Designing a nanobody against TolA: one change at a time

The target is TolA, an inner membrane protein of the cell envelope, here from the bacterium Cedecea neteri; the sequence shown may be only one domain of it. TolA belongs to the Tol-Pal system, which helps Gram-negative bacteria keep their outer membrane intact.

Target sequence: MTRFGLRTLILSGCLSVAGCQHRTVTTPPPDAPIHFGDKYTGDNPNEYAGLLSRAIEQNFFDIDQWRGKTCTLRLNMEEKTVKYEHGNLELCRAAMGDVSGAVLPAPSEAVRKVFVHVALEFKP

The binder is a nanobody, a single antibody domain that meets its target through three loops, CDR1 to CDR3. Its residues are numbered sequentially along the chain.

Starting binder sequence: DVQLQASGGGSVQAGGSLRLSCVASQNIVDKYVMGWYRQVPGSQRERVALIYSVITAVAGSVEGRFTISRDNAKNSIYLQMNNLKPEDSAVYYCRASRRGSYWGQGTQVTVSS

Here is the predicted structure of the unmutated complex.
């Protein structure tokens, strides 16, 4: 019936903070929303690909720890979602967060048909 | 003055597969927007696929059937074409684009019923 120490065990919190050391990643990350900012007003798909790529890559924070891993995500520009497709689950979870947190250029009507469904391949 | 050389075209029955290759004369496939286009006589070239940085996209008419890929070490891009249909018959071209564009010579793909 003694209650000492148990609360310290919970507080040592390997369970509540980064101290819960390792996590087993066995499930794909769930679908996440994407967010559009300023609209691309041009009609050049190659130019839009460059703007889109830059917006995604500037948020990707720790590339060195992922060397040798790969991840493929799928954007749906109409549904405004990013989804896991295949690859390393930890890298994909990180990449999904970066994509979902990025402010992406909205596609113009002229380029929209090229970018309805986009694959993102991360190969650090 | 980048040179691109496309290859891998040929004749195939409907439902078959082909793999196109495009090798660049310089190390540019990870720095340029690379793409595949196709043209049927009497029509304009249409974009089939592009790849740039982490981005790949394919035309809606070939989604799920065609995949663009890149091998930086070989300075090459590829187009894997599966479940080919007669309407995929065309001359296929690779393109490298940055400020201007470079085009490869075409490679003929013919899909019989």
């Amino acid at each position: 019936m003694t209650r000492f120490g148990l609360r310290t065990l919970i507080l040592s919190g390997c369970l509540s903070v980064a101290g819960c050391q390792h996590r087993t990643v066995t499930t794909p990350p769930p679908d996440a929303p994407i967010h559009f900012g300023d609209k691309y007003t041009g009609d050049n798909p190659n130019e839009y690909a460059g703007l889109l790529s830059r917006a995604i890559e500037q948020n990707f924070f720790d590339i060195d720890q992922w060397r040798g891993k790969t991840c493929t995500l799928r954007l749906n520009m109409e549904e405004k979602t990013v989804k896991y497709e295949h690859g390393n689950l930890e890298l994909c979870r990180a990449a999904m967060g970066d994509v979902s947190g990025a402010v992406l250029p909205a596609p113009s009507e002229a380029v929209r048909k090229v970018f309805v469904h986009v694959a993102l391949e991360f190969k650090p | 003055d980048v040179q691109l050389q496309a290859s891998g075209g040929g004749s195939v029955q409907a439902g078959g597969s082909l793999r196109l290759s495009c090798v660049a004369s310089q190390n540019i496939v990870d720095k340029y927007v690379m793409g595949w286009y196709r043209q049927v006589p009497g029509s304009q070239r249409e974009r089939v696929a592009l790849i740039y940085s982490v981005i790949t996209a394919v035309a809606g008419s070939v989604e799920g059937r065609f995949t663009i890929s890149r091998d930086n070490a070989k300075n090459s891009i590829y187009l894997q074409m599966n479940n080919l249909k007669p309407e995929d018959s065309a001359v296929y071209y690779c393109r490298a684009s940055r400020r201007g564009s470079y085009w490869g010579q075409g490679t003929q793909v013919t899909v019989s019923s």

Every structure and every effect described here is computed, and nothing has been measured in a laboratory.

In the starting model, CDR2 does most of the work. The binder's V54 and T56 pair backbone to backbone with the target's E121 and A119, which lie in strands. Around them, L50 packs on F115, Y52 lies over A49, G50 and S53, S53 hydrogen-bonds to E57, and I55 packs on L52, S53 and V118. From the other loops, V33 in CDR1 and S97 in CDR3 both meet N46, while the framework residue R47 touches P45 and hydrogen-bonds to N46. This design is the first reference; a variant replaces it only when its prediction is better.

1. What happens when V33 in CDR1 becomes serine and V54 in CDR2 becomes phenylalanine (V33S, V54F)? The pair is predicted to weaken binding, so the starting design stays the reference. V33 packed on the target's N46, and S33 still does, adding a hydrogen bond. F54 keeps the backbone pairing with E121 and spreads over S53, I56, E57, L120 and F122. Two hydrogen bonds disappear nearby, from the binder's S53 to E57 and from T56 to the backbone of A119. The contacts do not clearly explain the result, and the two mutations cannot be separated.

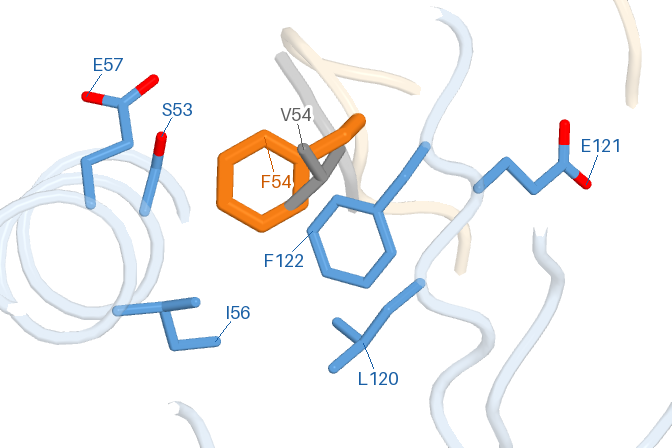
Close-up of V54F near the target's S53, I56, E57, L120, E121 and F122, with the old side chain in gray, the new one in orange and the target's residues in blue. The close-ups each come from a single predicted structure, whose polar contacts are dashed; a bond that most other predictions lack is treated as absent in the text.

2. Could CDR2 take an acid at position 53 and a greasy side chain at 56 (S53D, T56V)? Predicted affinity is higher, and this variant becomes the reference. The binder's S53 had bonded to E57; D53 instead hydrogen-bonds to the target's S53, though it now sits near E57, which carries the same negative charge. T56 loses its side-chain bond to the backbone of A119, but V56 keeps the backbone pairing there and packs on A119 and E121. The added greasy contact may help, but the variant does not show which mutation matters.

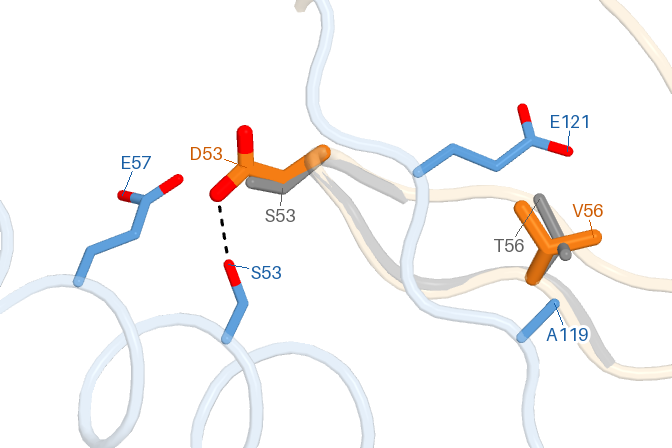
Close-up of T56V and S53D with the target's S53, E57, A119 and E121.

3. With D53 so close to E57, how does an uncharged aromatic compare (D53Y)? The modelled interface deteriorates sharply, and the reference stands. D53 hydrogen-bonded to the target's S53; Y53 packs on S53 and E57 without that bond. The mutation removes the clash of like charges, yet the prediction is much poorer. Since D53Y was tested alone, the loss belongs to it, and a likely reason is that a bulky ring suits this polar spot less well than a small side chain that can hydrogen-bond.

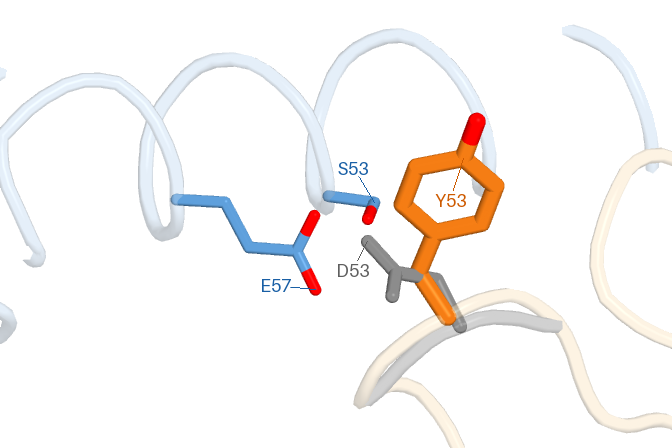
Close-up of D53Y with the target's S53 and E57.

4. What do a larger ring at position 50 in CDR2 and a greasy residue at 95 in CDR3 do together (L50F, R95I)? They are predicted to destabilize the complex, and the reference is kept. L50 packed on F115, and F50 reaches V114 as well. R95 had only a marginal contact with N46, and I95 has no lasting one. Meanwhile R47 loses P45 and V114, and A57 loses F115. Perhaps the bulkier ring disturbs its neighbours, but R95I may contribute too.

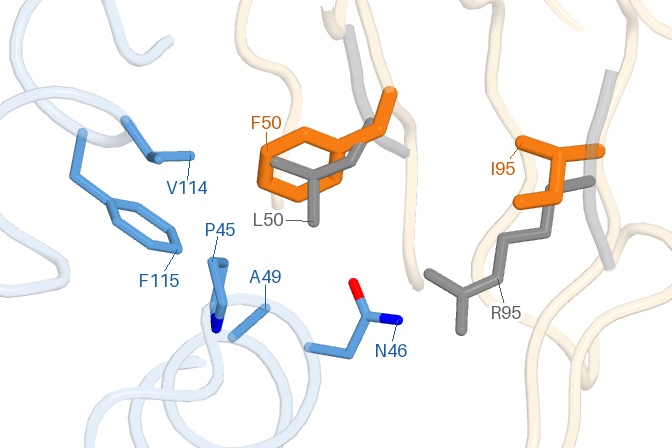
Close-up of L50F and R95I with the target's P45, N46, A49, V114 and F115.

5. How does the design respond to phenylalanine at 53 in CDR2 along with lysine at 97 in CDR3 (D53F, S97K)? Predicted affinity is far lower, so the reference does not change. D53 had its hydrogen bond to the target's S53, and S97 had one to N46. The model finds no arrangement of the variant it can trust, so there are no new contacts to read. Losing a polar partner for S53 may be part of the cause, as phenylalanine cannot hydrogen-bond through its side chain, but the share due to S97K is unknown.

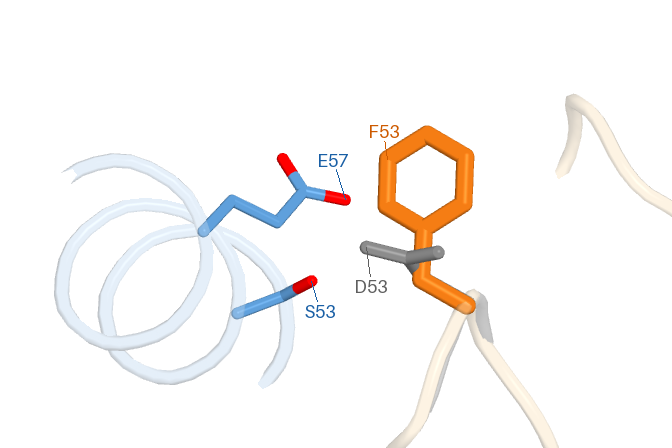
Close-up of D53F with the target's S53 and E57.

6. Can two neighbouring CDR2 positions both carry tryptophan (V56W, A57W)? The double mutation is predicted to weaken binding severely, and it is not carried forward. In the reference, V56 pairs with A119 through its backbone and packs on A119 and E121, while A57 packs on F115. No dependable placement emerges for either tryptophan. Both are much larger than the residues they replace, so crowding is a plausible cause, though this variant cannot say at which position.

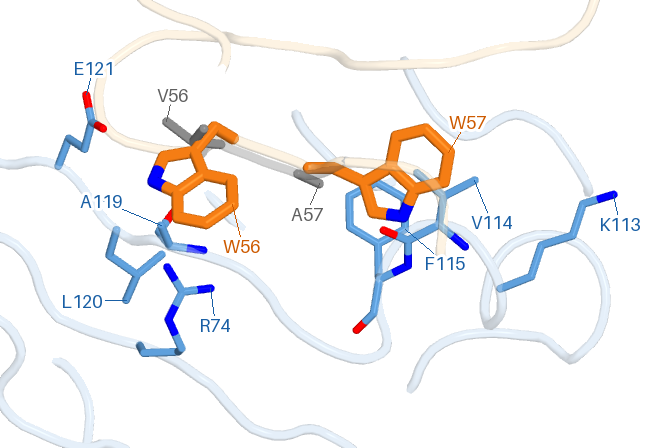
Close-up of A57W and V56W, with the variant laid onto the earlier design's pose, near the target's R74, K113, V114, F115, A119, L120 and E121.

7. What if the tyrosine at position 52 of CDR2 becomes a small polar residue (Y52N)? The complex is predicted to be strongly destabilized, and the reference remains. Y52 packs on the target's G50 and S53. With N52, the model no longer settles on a credible interface. This mutation stands alone, so the loss is its own. Asparagine is smaller and has no aromatic ring, so it probably cannot replace the surface that tyrosine offers.

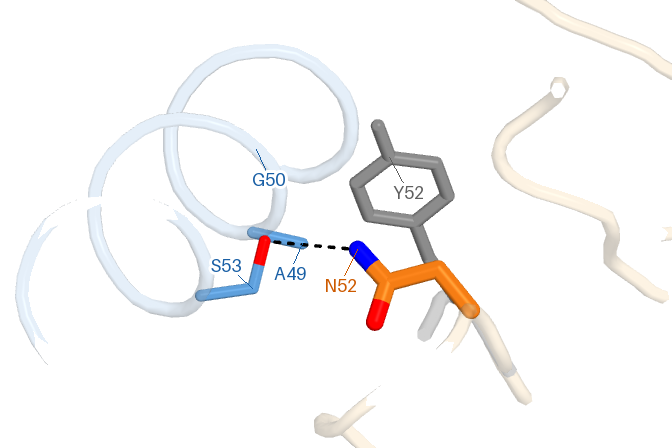
Close-up of Y52N with the target's A49, G50 and S53.

8. Does CDR3 gain or lose from a long, positively charged side chain at 97 (S97R)? It loses: the modelled interface deteriorates greatly, and the reference holds. S97 made a hydrogen bond to N46, whereas R97 only packs against that residue. The framework's R47 also gives up its contact with V114. As a single mutation, S97R carries the whole effect, and a small polar residue seems to fit better beside N46 than a large charged one.

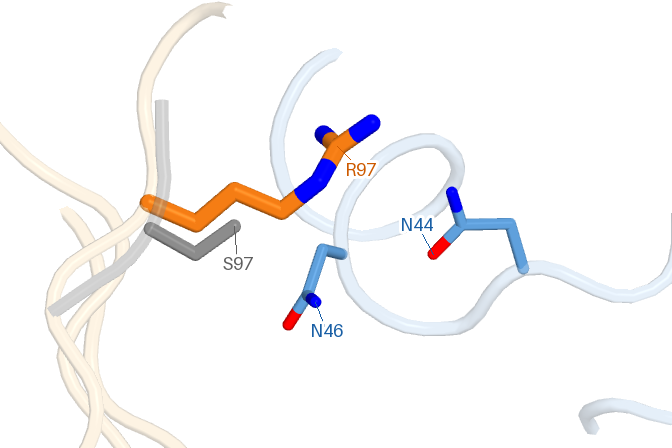
Close-up of S97R with the target's N44 and N46.

9. What follows from serine at 52 and histidine at 54, both in CDR2 (Y52S, V54H)? Predicted affinity drops steeply, and the reference is unchanged. Y52 had covered G50 and S53; V54 had paired with E121 through its backbone and packed on E121 and F122. Neither replacement is placed with any certainty. Serine, like asparagine, lacks the ring of tyrosine, which may account for much of the loss, but the effect of V54H cannot be isolated.

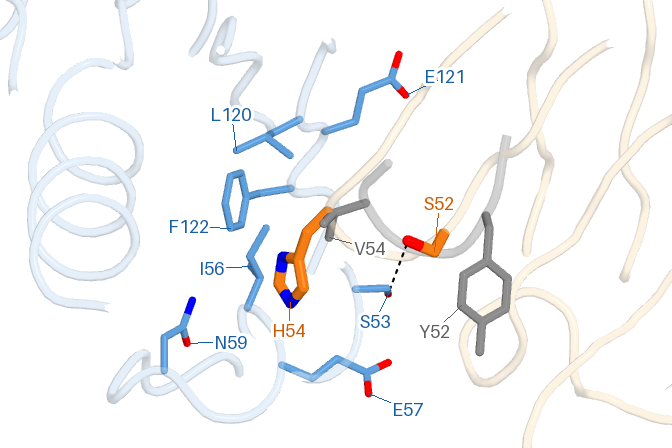
Close-up of V54H and Y52S with the target's S53, I56, E57, N59, L120, E121 and F122.

10. Would a longer polar side chain serve at position 52 (Y52Q)? The variant is predicted to bind much more weakly, and the reference stays in place. Glutamine reaches further than asparagine or serine, yet the model again offers no reliable account of how it would replace Y52's packing on G50 and S53. Tested alone, it suggests that extra length does not make up for the missing aromatic ring.

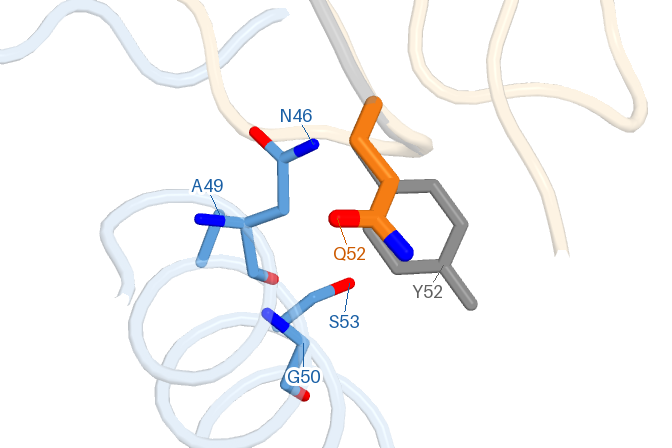
Close-up of Y52Q with the target's N46, A49, G50 and S53.

11. How do phenylalanine at 50 and arginine at 97 behave in one design (L50F, S97R)? Together they are predicted to destabilize the complex badly, leaving the reference as it was. L50 had packed on F115 and S97 had bonded to N46; the variant's own contacts are too uncertain to interpret. S97R was already very unfavorable by itself, probably because it is large and charged where serine is small, so this result reveals little new about L50F.

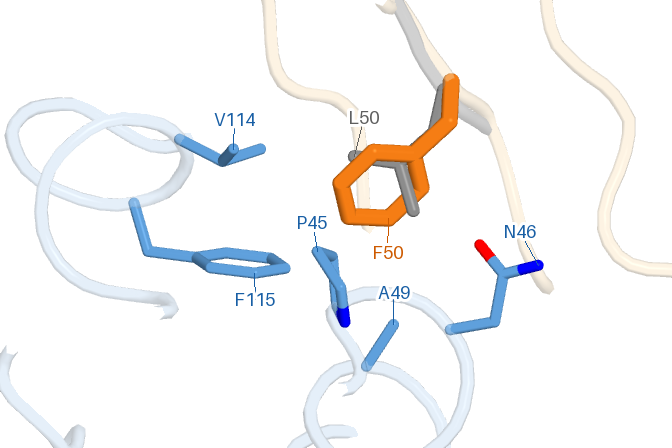
Close-up of L50F, with the variant laid onto the earlier design's pose, near the target's P45, N46, A49, V114 and F115.

12. What if two greasy residues turn more polar, V33 in CDR1 to histidine and I55 in CDR2 to serine (V33H, I55S)? The modelled interface is much poorer, and neither mutation is kept. V33 packed on N46, while I55 packed on L52 and S53. The variant yields no well-defined interface. Serine is too small and polar to replace isoleucine's greasy contact with L52, a likely factor, though V33H may matter as well.

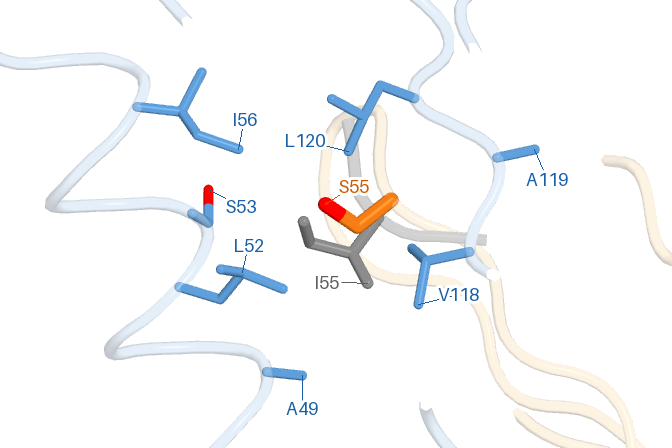
Close-up of I55S, with the variant laid onto the earlier design's pose, near the target's A49, L52, S53, I56, V118, A119 and L120.

13. Isoleucine and leucine have the same atoms in a different branching pattern, so does the swap matter at 55 (I55L)? In the prediction it matters a great deal: binding is strongly weakened, and I55 stays. Yet L55 still packs on L52 and S53 and also gains A49, as does the neighbouring Y52. The listed contacts look slightly richer, so they do not explain the loss.

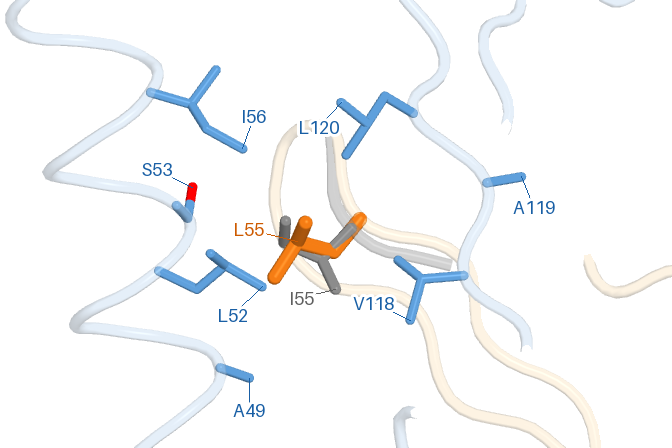
Close-up of I55L with the target's A49, L52, S53, I56, V118, A119 and L120.

14. And what does one more carbon do at 56 (V56L)? Here the complex is predicted to be stabilized, and the variant becomes the reference. L56 keeps its backbone pairing with A119 and still packs on that residue, though V56's contact with E121 goes. Elsewhere, Y52 regains A49, G60 pairs with K113 through the backbone, and the framework's R70 forms a salt bridge with E121. That attraction between opposite charges may contribute to the gain, which comes from this single mutation.

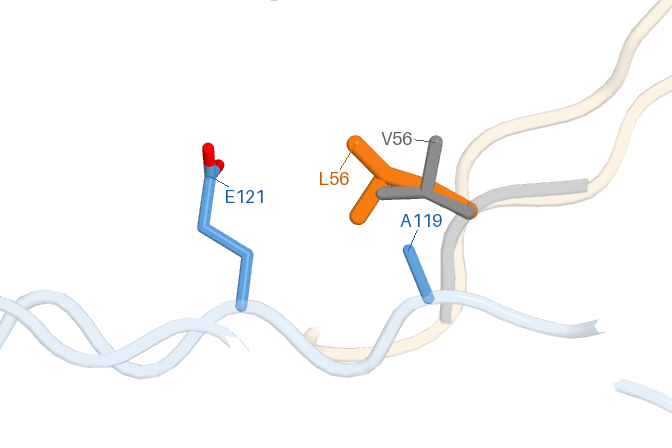
Close-up of V56L with the target's A119 and E121.

15. What do a slightly larger greasy residue at 54 and a small polar one at 58 bring to CDR2 (V54I, V58S)? The modelled interface improves, and this variant is the new reference. V54 touched E57, E121 and F122; I54 keeps these and the backbone pairing with E121, and adds I56. V58 had only passing contact with K113 and V114, while S58 pairs through its backbone with V116 and H117. G64's backbone also bonds to H117, although E63 lets go of that residue. Extra greasy contact at I56 may help, but the two mutations' shares are unknown.

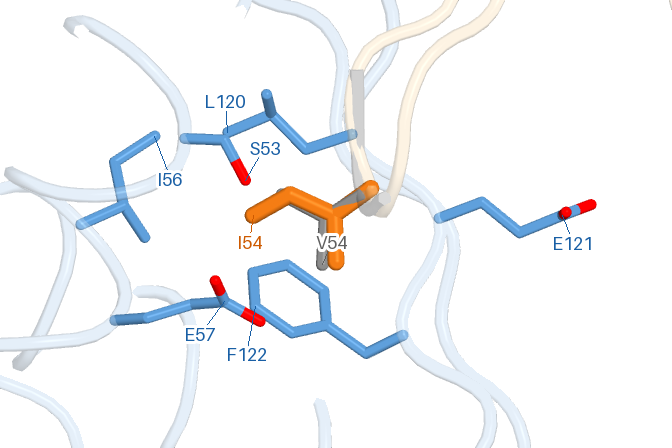
Close-up of V54I with the target's S53, I56, E57, L120, E121 and F122.

16. In this new setting, how do glutamine at 33 and asparagine at 52 fare (V33Q, Y52N)? Predicted affinity is far lower, and the reference is retained. Q33 still packs on N46, as V33 did, but N52 only grazes the surface at A49, G50 and S53, where Y52 packed on A49 and G50. The whole binder shifts: R47 loses its hydrogen bond to N46, L50 its contact with A49, and L56 its packing on A119. The missing tyrosine ring is a likely cause, in line with Y52N alone, but V33Q is not cleared.

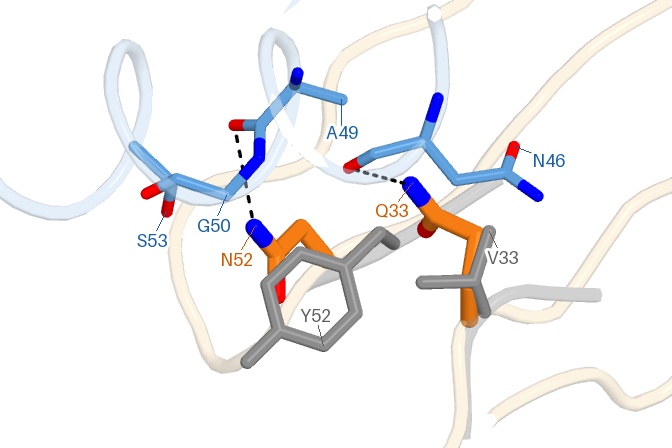
Close-up of Y52N and V33Q with the target's N46, A49, G50 and S53.

17. Can position 56 accept proline (L56P)? The mutation is predicted to weaken binding drastically, and the reference is kept. L56 pairs with A119 through its backbone and packs on it; with P56, the model cannot define the interface with confidence. Proline's ring restricts the backbone, which probably suits a backbone-pairing position poorly.

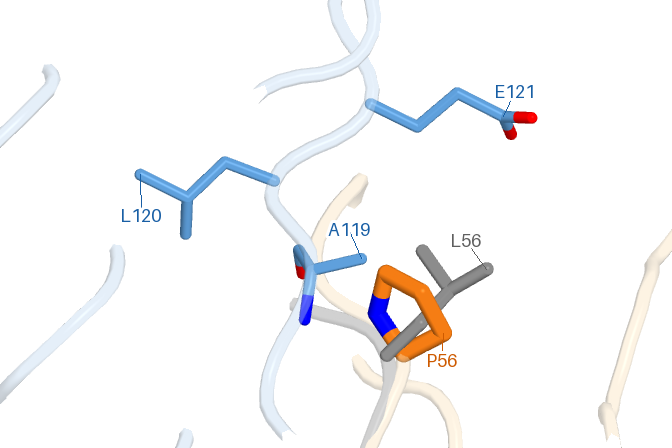
Close-up of L56P, with the variant laid onto the earlier design's pose, near the target's A119, L120 and E121.

The overall best is therefore the variant that brought in V54I and V58S. It differs from the starting design by S53D, V54I, T56L and V58S, and its predicted affinity is far higher. The model is confident about its interface, but whether it binds in reality is unknown.

Final binder sequence: DVQLQASGGGSVQAGGSLRLSCVASQNIVDKYVMGWYRQVPGSQRERVALIYDIILASAGSVEGRFTISRDNAKNSIYLQMNNLKPEDSAVYYCRASRRGSYWGQGTQVTVSS

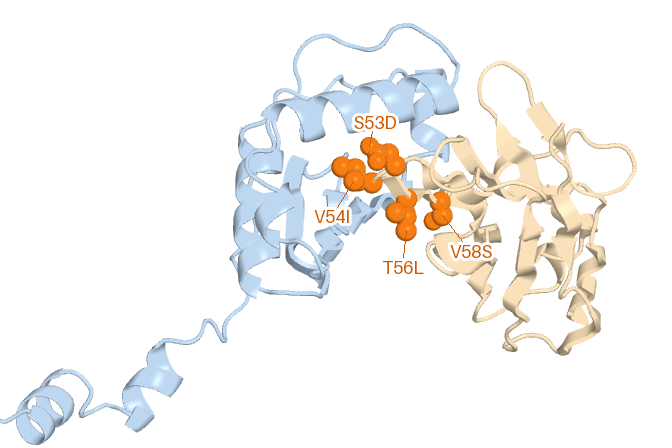
The whole final complex, with the target in pale blue, the binder in pale orange and the side chains that differ from the start shown as orange spheres.

What does this target want from a binder? The predictions favor a CDR2 that pairs by backbone with the strand residues A119 and E121 while its side chains cover the neighbouring surface. Position 52 wants an aromatic tyrosine over A49 and G50: asparagine and glutamine each failed alone in the model, and serine did so in company. Position 53 favors a small side chain that can hydrogen-bond to the target's S53. Aspartate serves despite the nearby E57, while tyrosine is clearly disfavored and phenylalanine probably so.

Greasy residues suit the next three positions. At 54, isoleucine is in the best design, though it was tested only alongside V58S. At 55, isoleucine is preferred even over leucine, for reasons the contacts leave open. At 56, leucine is favored over valine, and proline is to be avoided. Tryptophan at 56 and 57 together is also a poor choice.

At the rim, the predictions favor a small polar serine at 97 beside N46, not arginine, and lysine looks doubtful too. Keeping V33 and L50 is the cautious course, since their replacements always appeared in weaker designs but never alone. Serine at 58 is promising on the same incomplete evidence. The broader lesson is that more contacts do not guarantee a better prediction: I55L gained some and still fell far behind.